# Fitting a nanobody to ThiS

The nanobody covers a surface of strands and loops on ThiS, a bacterial thiamine biosynthesis protein, where nonpolar side chains lie beside charged ones. Every structure and outcome here reflects a computer model's view of the interface, and none comes from an experiment.

Target sequence: MDNRRRIMNITLNGKEKEIAENTSVENLVNELKLKDTPIVAEISGKIIKPENYSSAILEEGNIVELIRFVGGG

Starting nanobody: DVQLVESGGGLVQAGGSLRVSCAASGRLLSRMFIGWFRQAPGKEREFVAAIHWSDDVTYYADSVKGRFTISRDSAKNTVYLQMNSLKPEDTAVYYCAAMKLRPSASELIRVEVKYWGQGTQVTVSS

A model of the two together, with the target as the first chain:
Amino acid sequence: MDNRRRIMNITLNGKEKEIAENTSVENLVNELKLKDTPIVAEISGKIIKPENYSSAILEEGNIVELIRFVGGG
Amino acid sequence: DVQLVESGGGLVQAGGSLRVSCAASGRLLSRMFIGWFRQAPGKEREFVAAIHWSDDVTYYADSVKGRFTISRDSAKNTVYLQMNSLKPEDTAVYYCAAMKLRPSASELIRVEVKYWGQGTQVTVSS
């Protein structure tokens, strides 16, 4: 069942994004997962531990940064 | 300034183990990540593992997860990478890196590497 019934707005990597209610950090990380590279999730300046990604539920207006460890700088 | 000095590289047979070390000569900030990248001949430098300095949360590339363990000794200002079950594909120069998260500017979703080490060679023979 898709979640189009209820949507929320967040800022993801500096851009507004519509997400379904009850979307977790894990859901967002999986959308951006690069092969071989983990992603760091930061919500409003706080780093979310990877073990908490599935339980960290986003809220309206959250400022989310998803940061990759990639070479070259 | 922080300088990073890697050590512990060498030649090892496939299936073997090796531990590389990264000693920092300066103050590491609590919000920084310290970790390892590697570069094989003819390939781009790729992420291996990192540890968040303040809370010891660790991150691993999928290709090394389960085989490599990153750890630190804050009293010695040193980070270790324990490499087990080594494969010829792990052959590379291993670079220590000190990194910080940057506020996102739209399309910039990468860590900022503030300091690089000079690298230590790890060679895995078959």

Residues are numbered sequentially along each chain, without an antibody numbering scheme. Edits are always to the binder, and each design is built from and compared with the best so far, called the working design.

## 1. Ser104→Gly

Ser104, in the binder's CDR3 loop, only grazes target Asn13. Could Ser104→Gly boost binding?

No, predicted binding stays level, and serine is kept. Glycine brushes target Asn13 and Gly14, so this position probably contributes little either way.

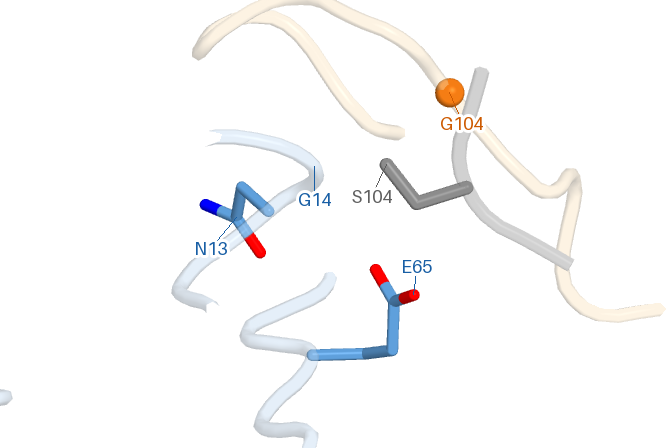
Ser104→Gly, with the old side chain gray, the new residue orange, and target Asn13, Gly14 and Glu65 blue. Dashes in these pictures mark polar contacts in a single prediction; only those that persist from model to model count as bonds in the text.

## 2. Tyr59→Phe

Tyr59, in CDR2, rests against target Pro38, Val40, Pro50 and Phe69. Is Tyr59→Phe an upgrade?

Yes, a predicted upgrade, and it becomes the working design. Phenylalanine keeps those contacts and adds target Ile47, while binder Asp62 gains a salt bridge to target Lys33 and a backbone hydrogen bond with Asp36. Shedding the hydroxyl probably suits this nonpolar patch.

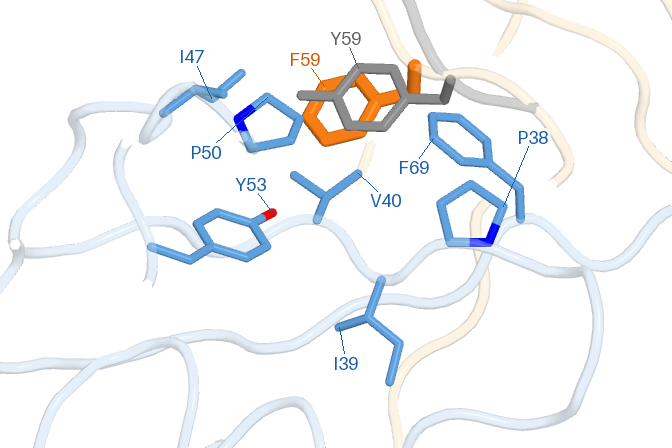
Tyr59→Phe among target Pro38, Val40, Ile47, Pro50 and Phe69.

## 3. Phe33→Leu

Phe33, in CDR1, lies against target Val40, Ile47 and Phe69. How does Phe33→Leu fare against the working design?

It fares far worse in the prediction and is dropped. Leucine reaches only target Phe69, and binder Asp62 loses its salt bridge. The smaller side chain apparently cannot span the patch that the ring covers.

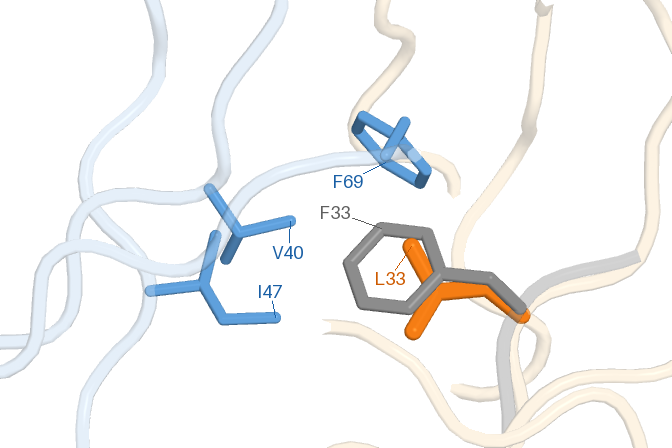
Phe33→Leu beside target Val40, Ile47 and Phe69.

## 4. Phe59→Ile and Arg110→Lys

Phe59 covers the target's nonpolar patch, while CDR3's Arg110 skims target Ile67 and Arg68. Is it true that Phe59→Ile with Arg110→Lys would impair recognition?

True, predicted recognition is greatly impaired, and neither edit stays. Ile59 gains target Ile39 but loses Val40 and Ile47, and Lys110 meets target Val70. Losing the ring is a plausible cause, though the two effects cannot be separated.

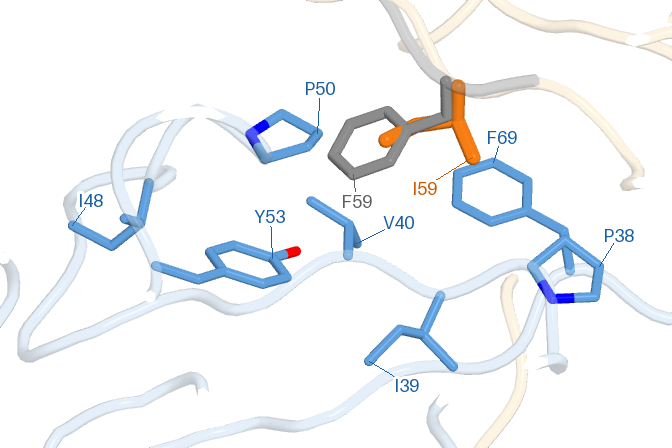
Phe59→Ile with target Pro38, Ile39, Val40, Pro50 and Phe69.

## 5. Val57→Thr and Phe59→Tyr

CDR2's Val57 touches target Ile47 and Lys49, next to the patch under Phe59. What do Val57→Thr and Phe59→Tyr do to the interaction?

They loosen the modelled interaction and are discarded. Thr57 only brushes target Lys49 and Pro50, while Tyr59 exchanges target Pro38 and Ile47 for Ile39. Both bring hydroxyls to a nonpolar surface, although design 2 suggests tyrosine alone could explain the decline.

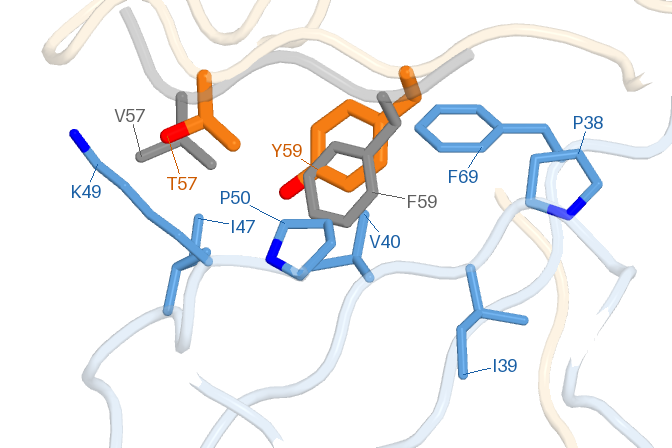
Val57→Thr and Phe59→Tyr near target Val40, Ile47, Lys49 and Pro50.

## 6. Phe33→Ser

The ring of Phe33 spans target Val40, Ile47 and Phe69. Could Phe33→Ser strengthen binding?

No, predicted binding falls sharply, so phenylalanine stays. The binder can no longer be placed reliably on the target. As with leucine, lost nonpolar coverage is the likely reason.

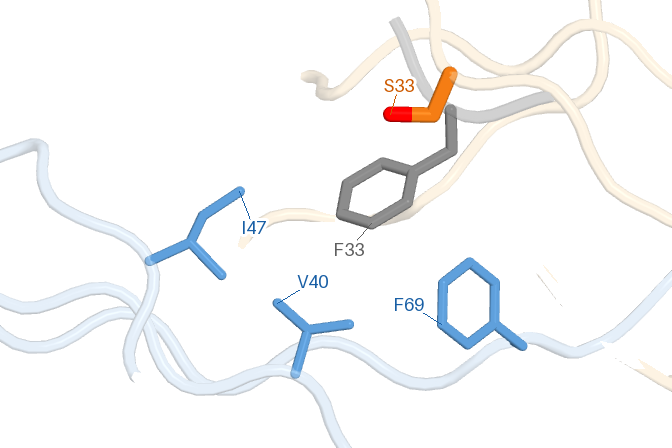
Phe33→Ser, laid onto the earlier design's pose, with target Val40, Ile47 and Phe69.

## 7. Val57→Ser and Ile109→Thr

Val57 contacts target Ile47 and Lys49. CDR3's Ile109 touches target Asn13 and Ile67 and pairs with the backbone of Arg68. Is Val57→Ser with Ile109→Thr an upgrade?

No, a predicted downgrade, and both are dropped. Ser57 keeps only target Ile47, while Thr109 adds hydrogen bonds to target Glu65 and the Leu66 backbone. These may not repay the nonpolar surface lost across the two positions.

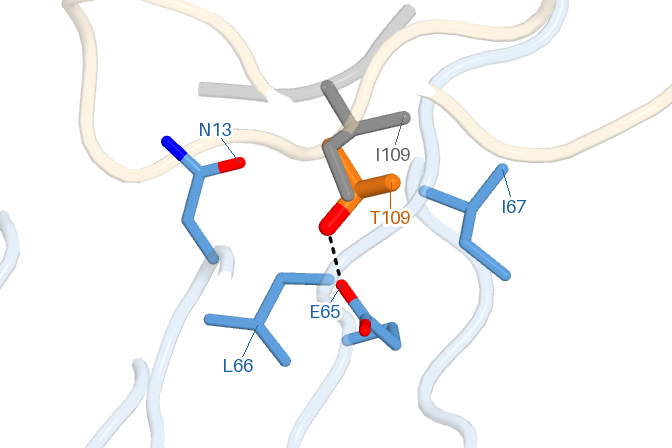
Ile109→Thr beside target Asn13, Glu65, Leu66 and Ile67.

## 8. Val111→Leu

Val111, in CDR3, touches target Phe69 and shares a backbone hydrogen bond with target Arg68. How does Val111→Leu fare?

It fares better in the prediction and joins the working design. Leucine adds contact with target Ile67 and a backbone hydrogen bond with Val70. Its extra reach probably helps seat CDR3 along this target strand.

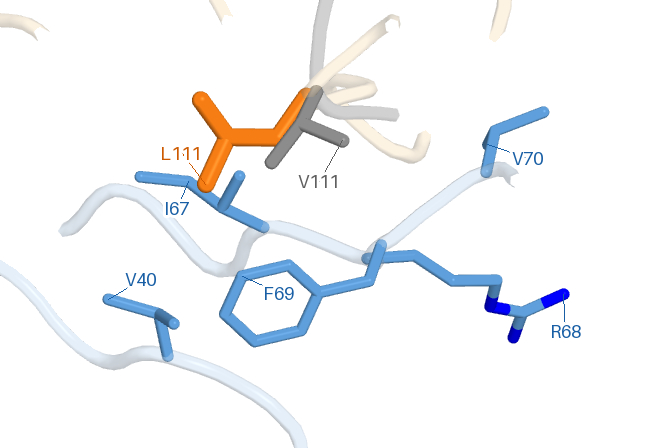
Val111→Leu with target Ile67, Arg68, Phe69 and Val70.

## 9. Leu101→Arg and Leu108→Glu

In CDR3, Leu101 touches target Ile67, and Leu108 lies against target Leu66 and Arg68. Would Leu101→Arg with Leu108→Glu impair recognition?

No, predicted recognition improves, and both edits carry forward. Arg101 forms salt bridges with target Glu42 and Glu65, and Glu108 forms one with target Arg68. Matching the charges around the nonpolar patch probably helps, but this design cannot apportion the credit.

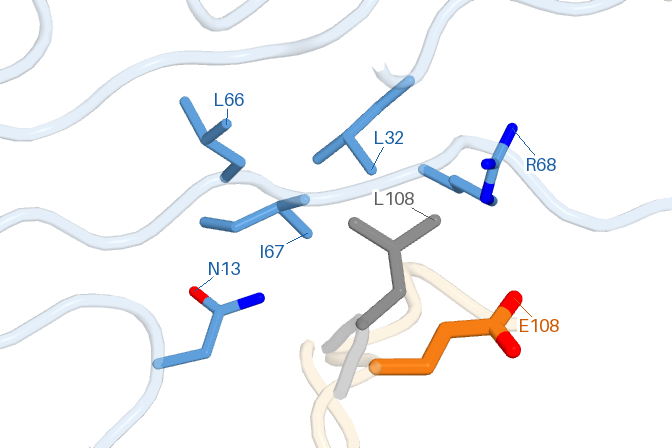
Leu108→Glu near target Leu66, Ile67 and Arg68.

## 10. Ile109→Met

Ile109 now nestles against target Asn13, Glu65 and Ile67. What does Ile109→Met do to the interaction?

It loosens the computed interaction, so isoleucine remains. Methionine keeps the backbone bond to target Arg68 but loses Glu65, and binder Glu107 loses its hydrogen bond to target Asn13. The flexible chain may fit less snugly than branched isoleucine.

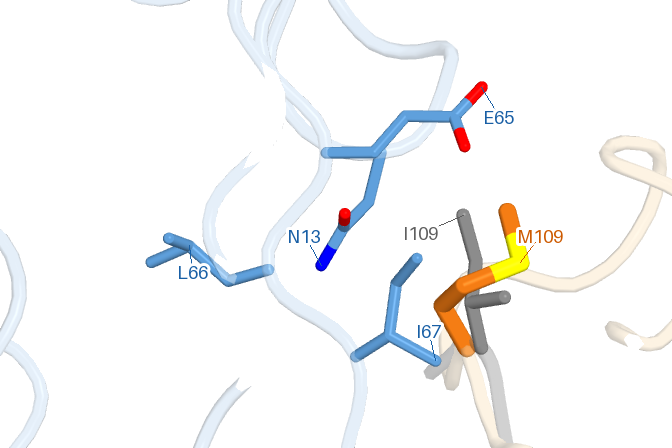
Ile109→Met beside target Asn13, Glu65 and Ile67.

## 11. Glu108→Asp

Glu108 lies along target Arg68 and forms a salt bridge with it. Could Glu108→Asp boost binding?

No, it is expected to reduce binding and is set aside. Aspartate makes no stable target contact. Its charge is the same, but being one carbon shorter, it probably cannot reach the arginine.

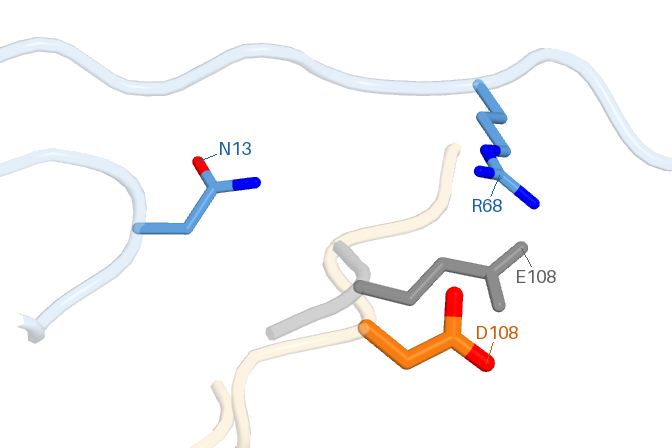
Glu108→Asp with target Asn13 and Arg68.

## 12. Phe59→Tyr and Leu111→Val

Phe59 reaches across the target patch to Ile47, and Leu111 touches target Ile67 and Phe69. Is Phe59→Tyr with Leu111→Val an upgrade?

No, a large predicted downgrade, and the working design stands. Tyr59 loses target Ile47, and Val111 loses target Ile67. Each edit reverses a change that helps by itself, so both probably contribute.

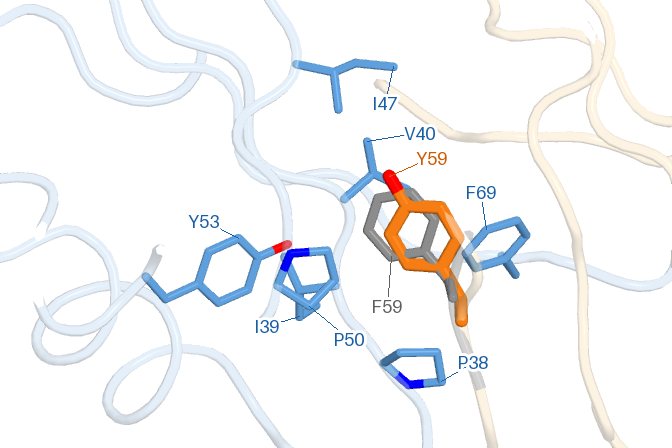
Phe59→Tyr among target Pro38, Val40, Ile47, Pro50 and Phe69.

## 13. Glu107→Tyr

Glu107, in CDR3, touches target Lys15 and makes a backbone hydrogen bond to target Asn13. How does Glu107→Tyr fare?

It fares about equally in the prediction, so glutamate stays. Tyrosine only skims target Asn13, suggesting that the lost contacts matter little.

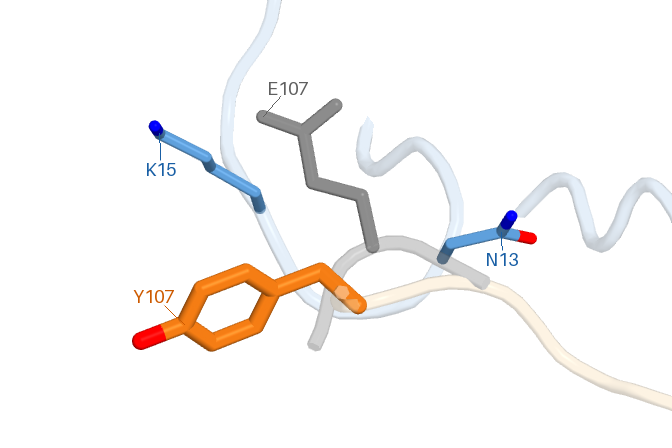
Glu107→Tyr near target Asn13 and Lys15.

## 14. Thr58→Glu

Thr58, in CDR2, makes only glancing contact with target Pro50. Is it true that Thr58→Glu would impair recognition?

Not true; predicted recognition stays steady, and threonine is retained. Glutamate has the same faint contact, so this side chain probably points away from the interface.

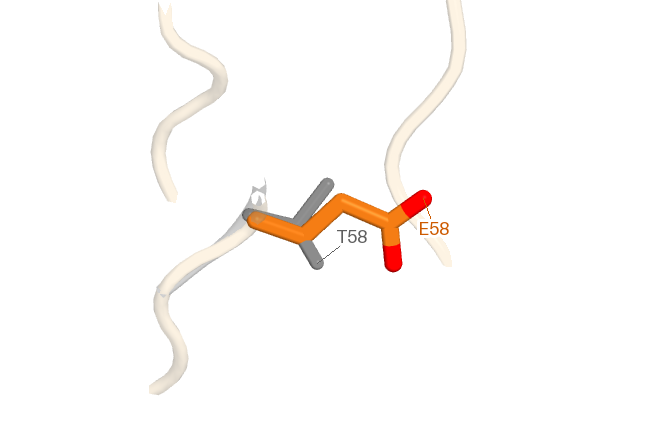
Thr58→Glu, with no target residue close enough to be drawn.

## 15. Phe59→Trp and Ile109→Leu

Phe59 sits on the patch that includes target Pro38 and Pro50, while Ile109 meets target Asn13, Glu65 and Ile67. What do Phe59→Trp and Ile109→Leu do to the interaction?

They greatly loosen the modelled interaction, and neither is kept. Trp59 hydrogen-bonds to the target's Ile39 backbone but leaves both prolines, and Leu109 loses target Glu65 and Ile67. Either change of shape could be responsible, even though both residues remain hydrophobic.

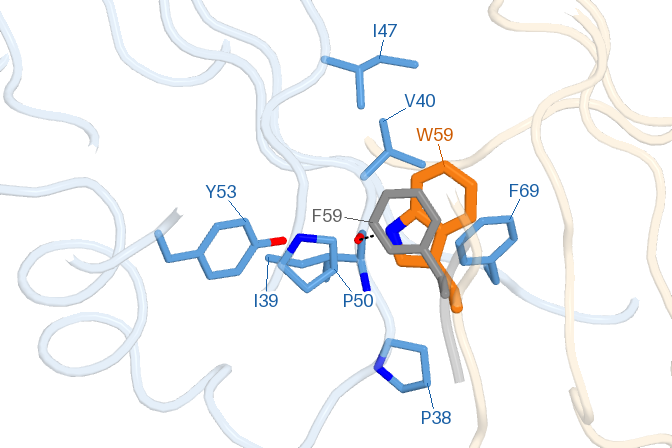
Phe59→Trp with target Pro38, Ile39, Val40, Ile47, Pro50 and Phe69.

## 16. Leu111→Trp

Leu111 rests on target Ile67 and Phe69, its backbone paired with target Arg68 and Val70. Could Leu111→Trp boost binding?

No, predicted binding stays level, and leucine remains. Tryptophan adds contact with target Val40 and a hydrogen bond to Glu42, but binder Glu108 loses its salt bridge and binder Glu107 its hydrogen bond. The gains and losses may cancel.

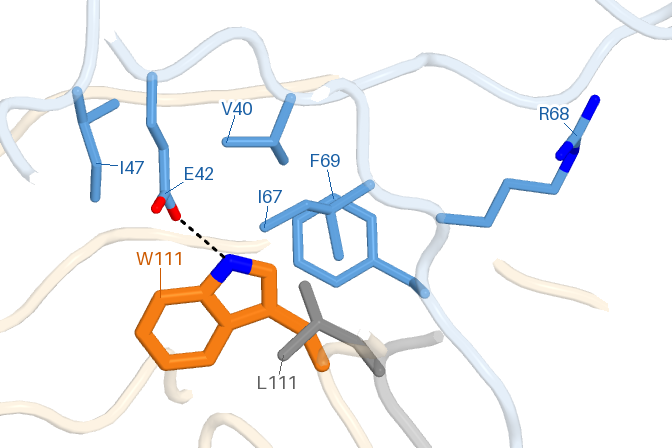
Leu111→Trp among target Val40, Glu42, Ile67 and Phe69.

## 17. Val57→Asp

Val57 leans on target Ile47 and Lys49. Is Val57→Asp an upgrade?

No, a severe predicted downgrade, and it is discarded. No reliable binding arrangement emerges, so there are no contacts to explain the result. Placing a charge against target Ile47 may cost more than attraction to the lysine returns.

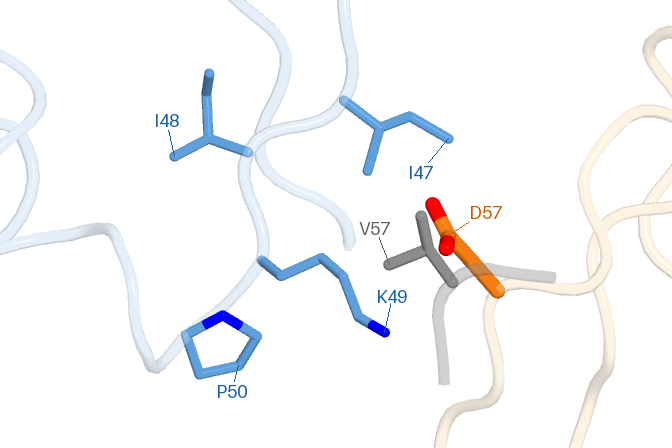
Val57→Asp near target Ile47, Lys49 and Pro50.

## 18. Val57→Thr and Glu108→Leu

Val57 touches target Ile47 and Lys49, while Glu108 pairs with target Arg68. How does Val57→Thr with Glu108→Leu fare?

It fares far worse in the prediction, and both edits are dropped. Thr57 keeps valine's contacts, but Leu108 hardly reaches target Arg68, and binder Phe59 loses target Ile47. The missing salt bridge probably matters, as in design 11, and threonine's polarity may add to the cost.

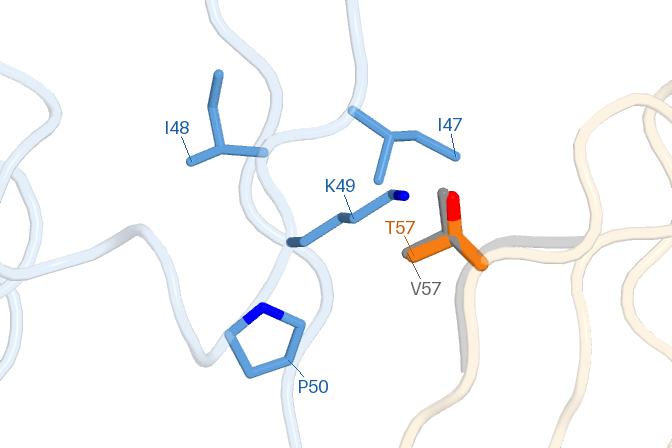
Val57→Thr beside target Ile47, Lys49 and Pro50.

## 19. Arg110→Pro and Leu111→Thr

Arg110 now touches target Val70, and Leu111 covers target Ile67 and Phe69. Would Arg110→Pro with Leu111→Thr impair recognition?

Yes, predicted recognition is impaired, and neither edit stays. Pro110 still meets target Val70. Thr111 loses target Ile67 and replaces its backbone pairing with Val70 by a side-chain hydrogen bond. Either threonine's shorter reach or proline's rigid backbone could be the cause.

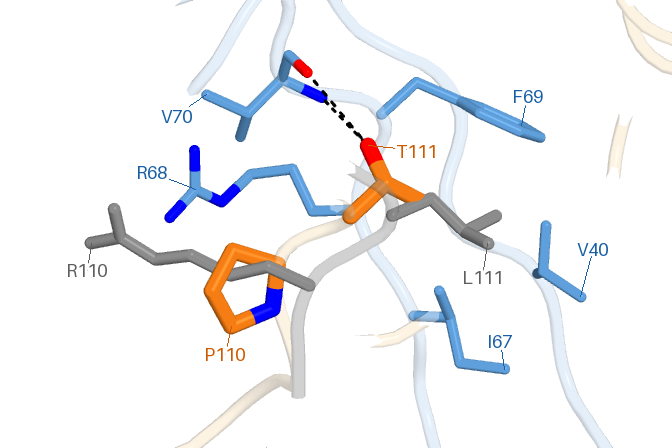
Arg110→Pro and Leu111→Thr along target Ile67, Arg68, Phe69 and Val70.

## The best design and what ThiS wants

The best design is design 9, which carries Tyr59→Phe, Leu101→Arg, Leu108→Glu and Val111→Leu. It is predicted to bind far better than the starting nanobody, with a confidently modelled interface.

Final sequence: DVQLVESGGGLVQAGGSLRVSCAASGRLLSRMFIGWFRQAPGKEREFVAAIHWSDDVTFYADSVKGRFTISRDSAKNTVYLQMNSLKPEDTAVYYCAAMKRRPSASEEIRLEVKYWGQGTQVTVSS

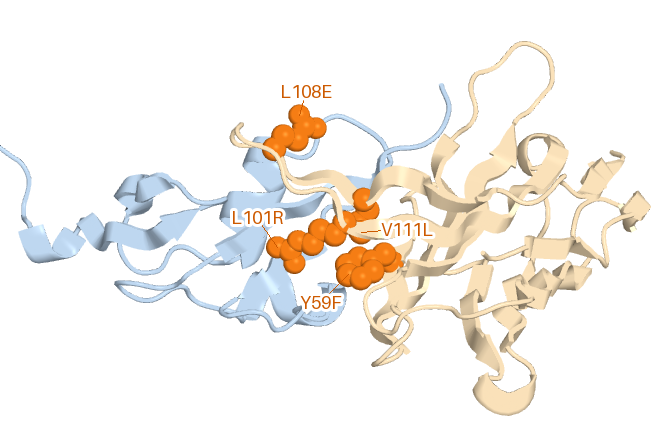
The final complex, with the target pale blue, the binder pale orange, and side chains that differ from the start as orange spheres.

The predictions favor close nonpolar coverage of target Val40, Ile47 and Phe69. That means phenylalanine at binder positions 33 and 59, with valine at 57 beside them. Smaller residues at 33, a hydroxyl on the ring at 59 and a negative charge at 57 are each disfavored. Isoleucine and tryptophan at 59 also look unpromising, though they appear only in paired edits.

Along the target strand from Glu65 to Val70, the predictions favor backbone pairing with CDR3, supported by isoleucine at binder position 109 and leucine at 111. Methionine at 109 and valine at 111 are best avoided, while tryptophan at 111 is tolerated without gain.

Around this core, the predictions favor complementary charges with enough reach: binder Glu108, rather than aspartate, for target Arg68, and binder Arg101 for target Glu42 and Glu65, although Arg101 is never tested alone. The edits tried at binder positions 58, 104 and 107 make little predicted difference.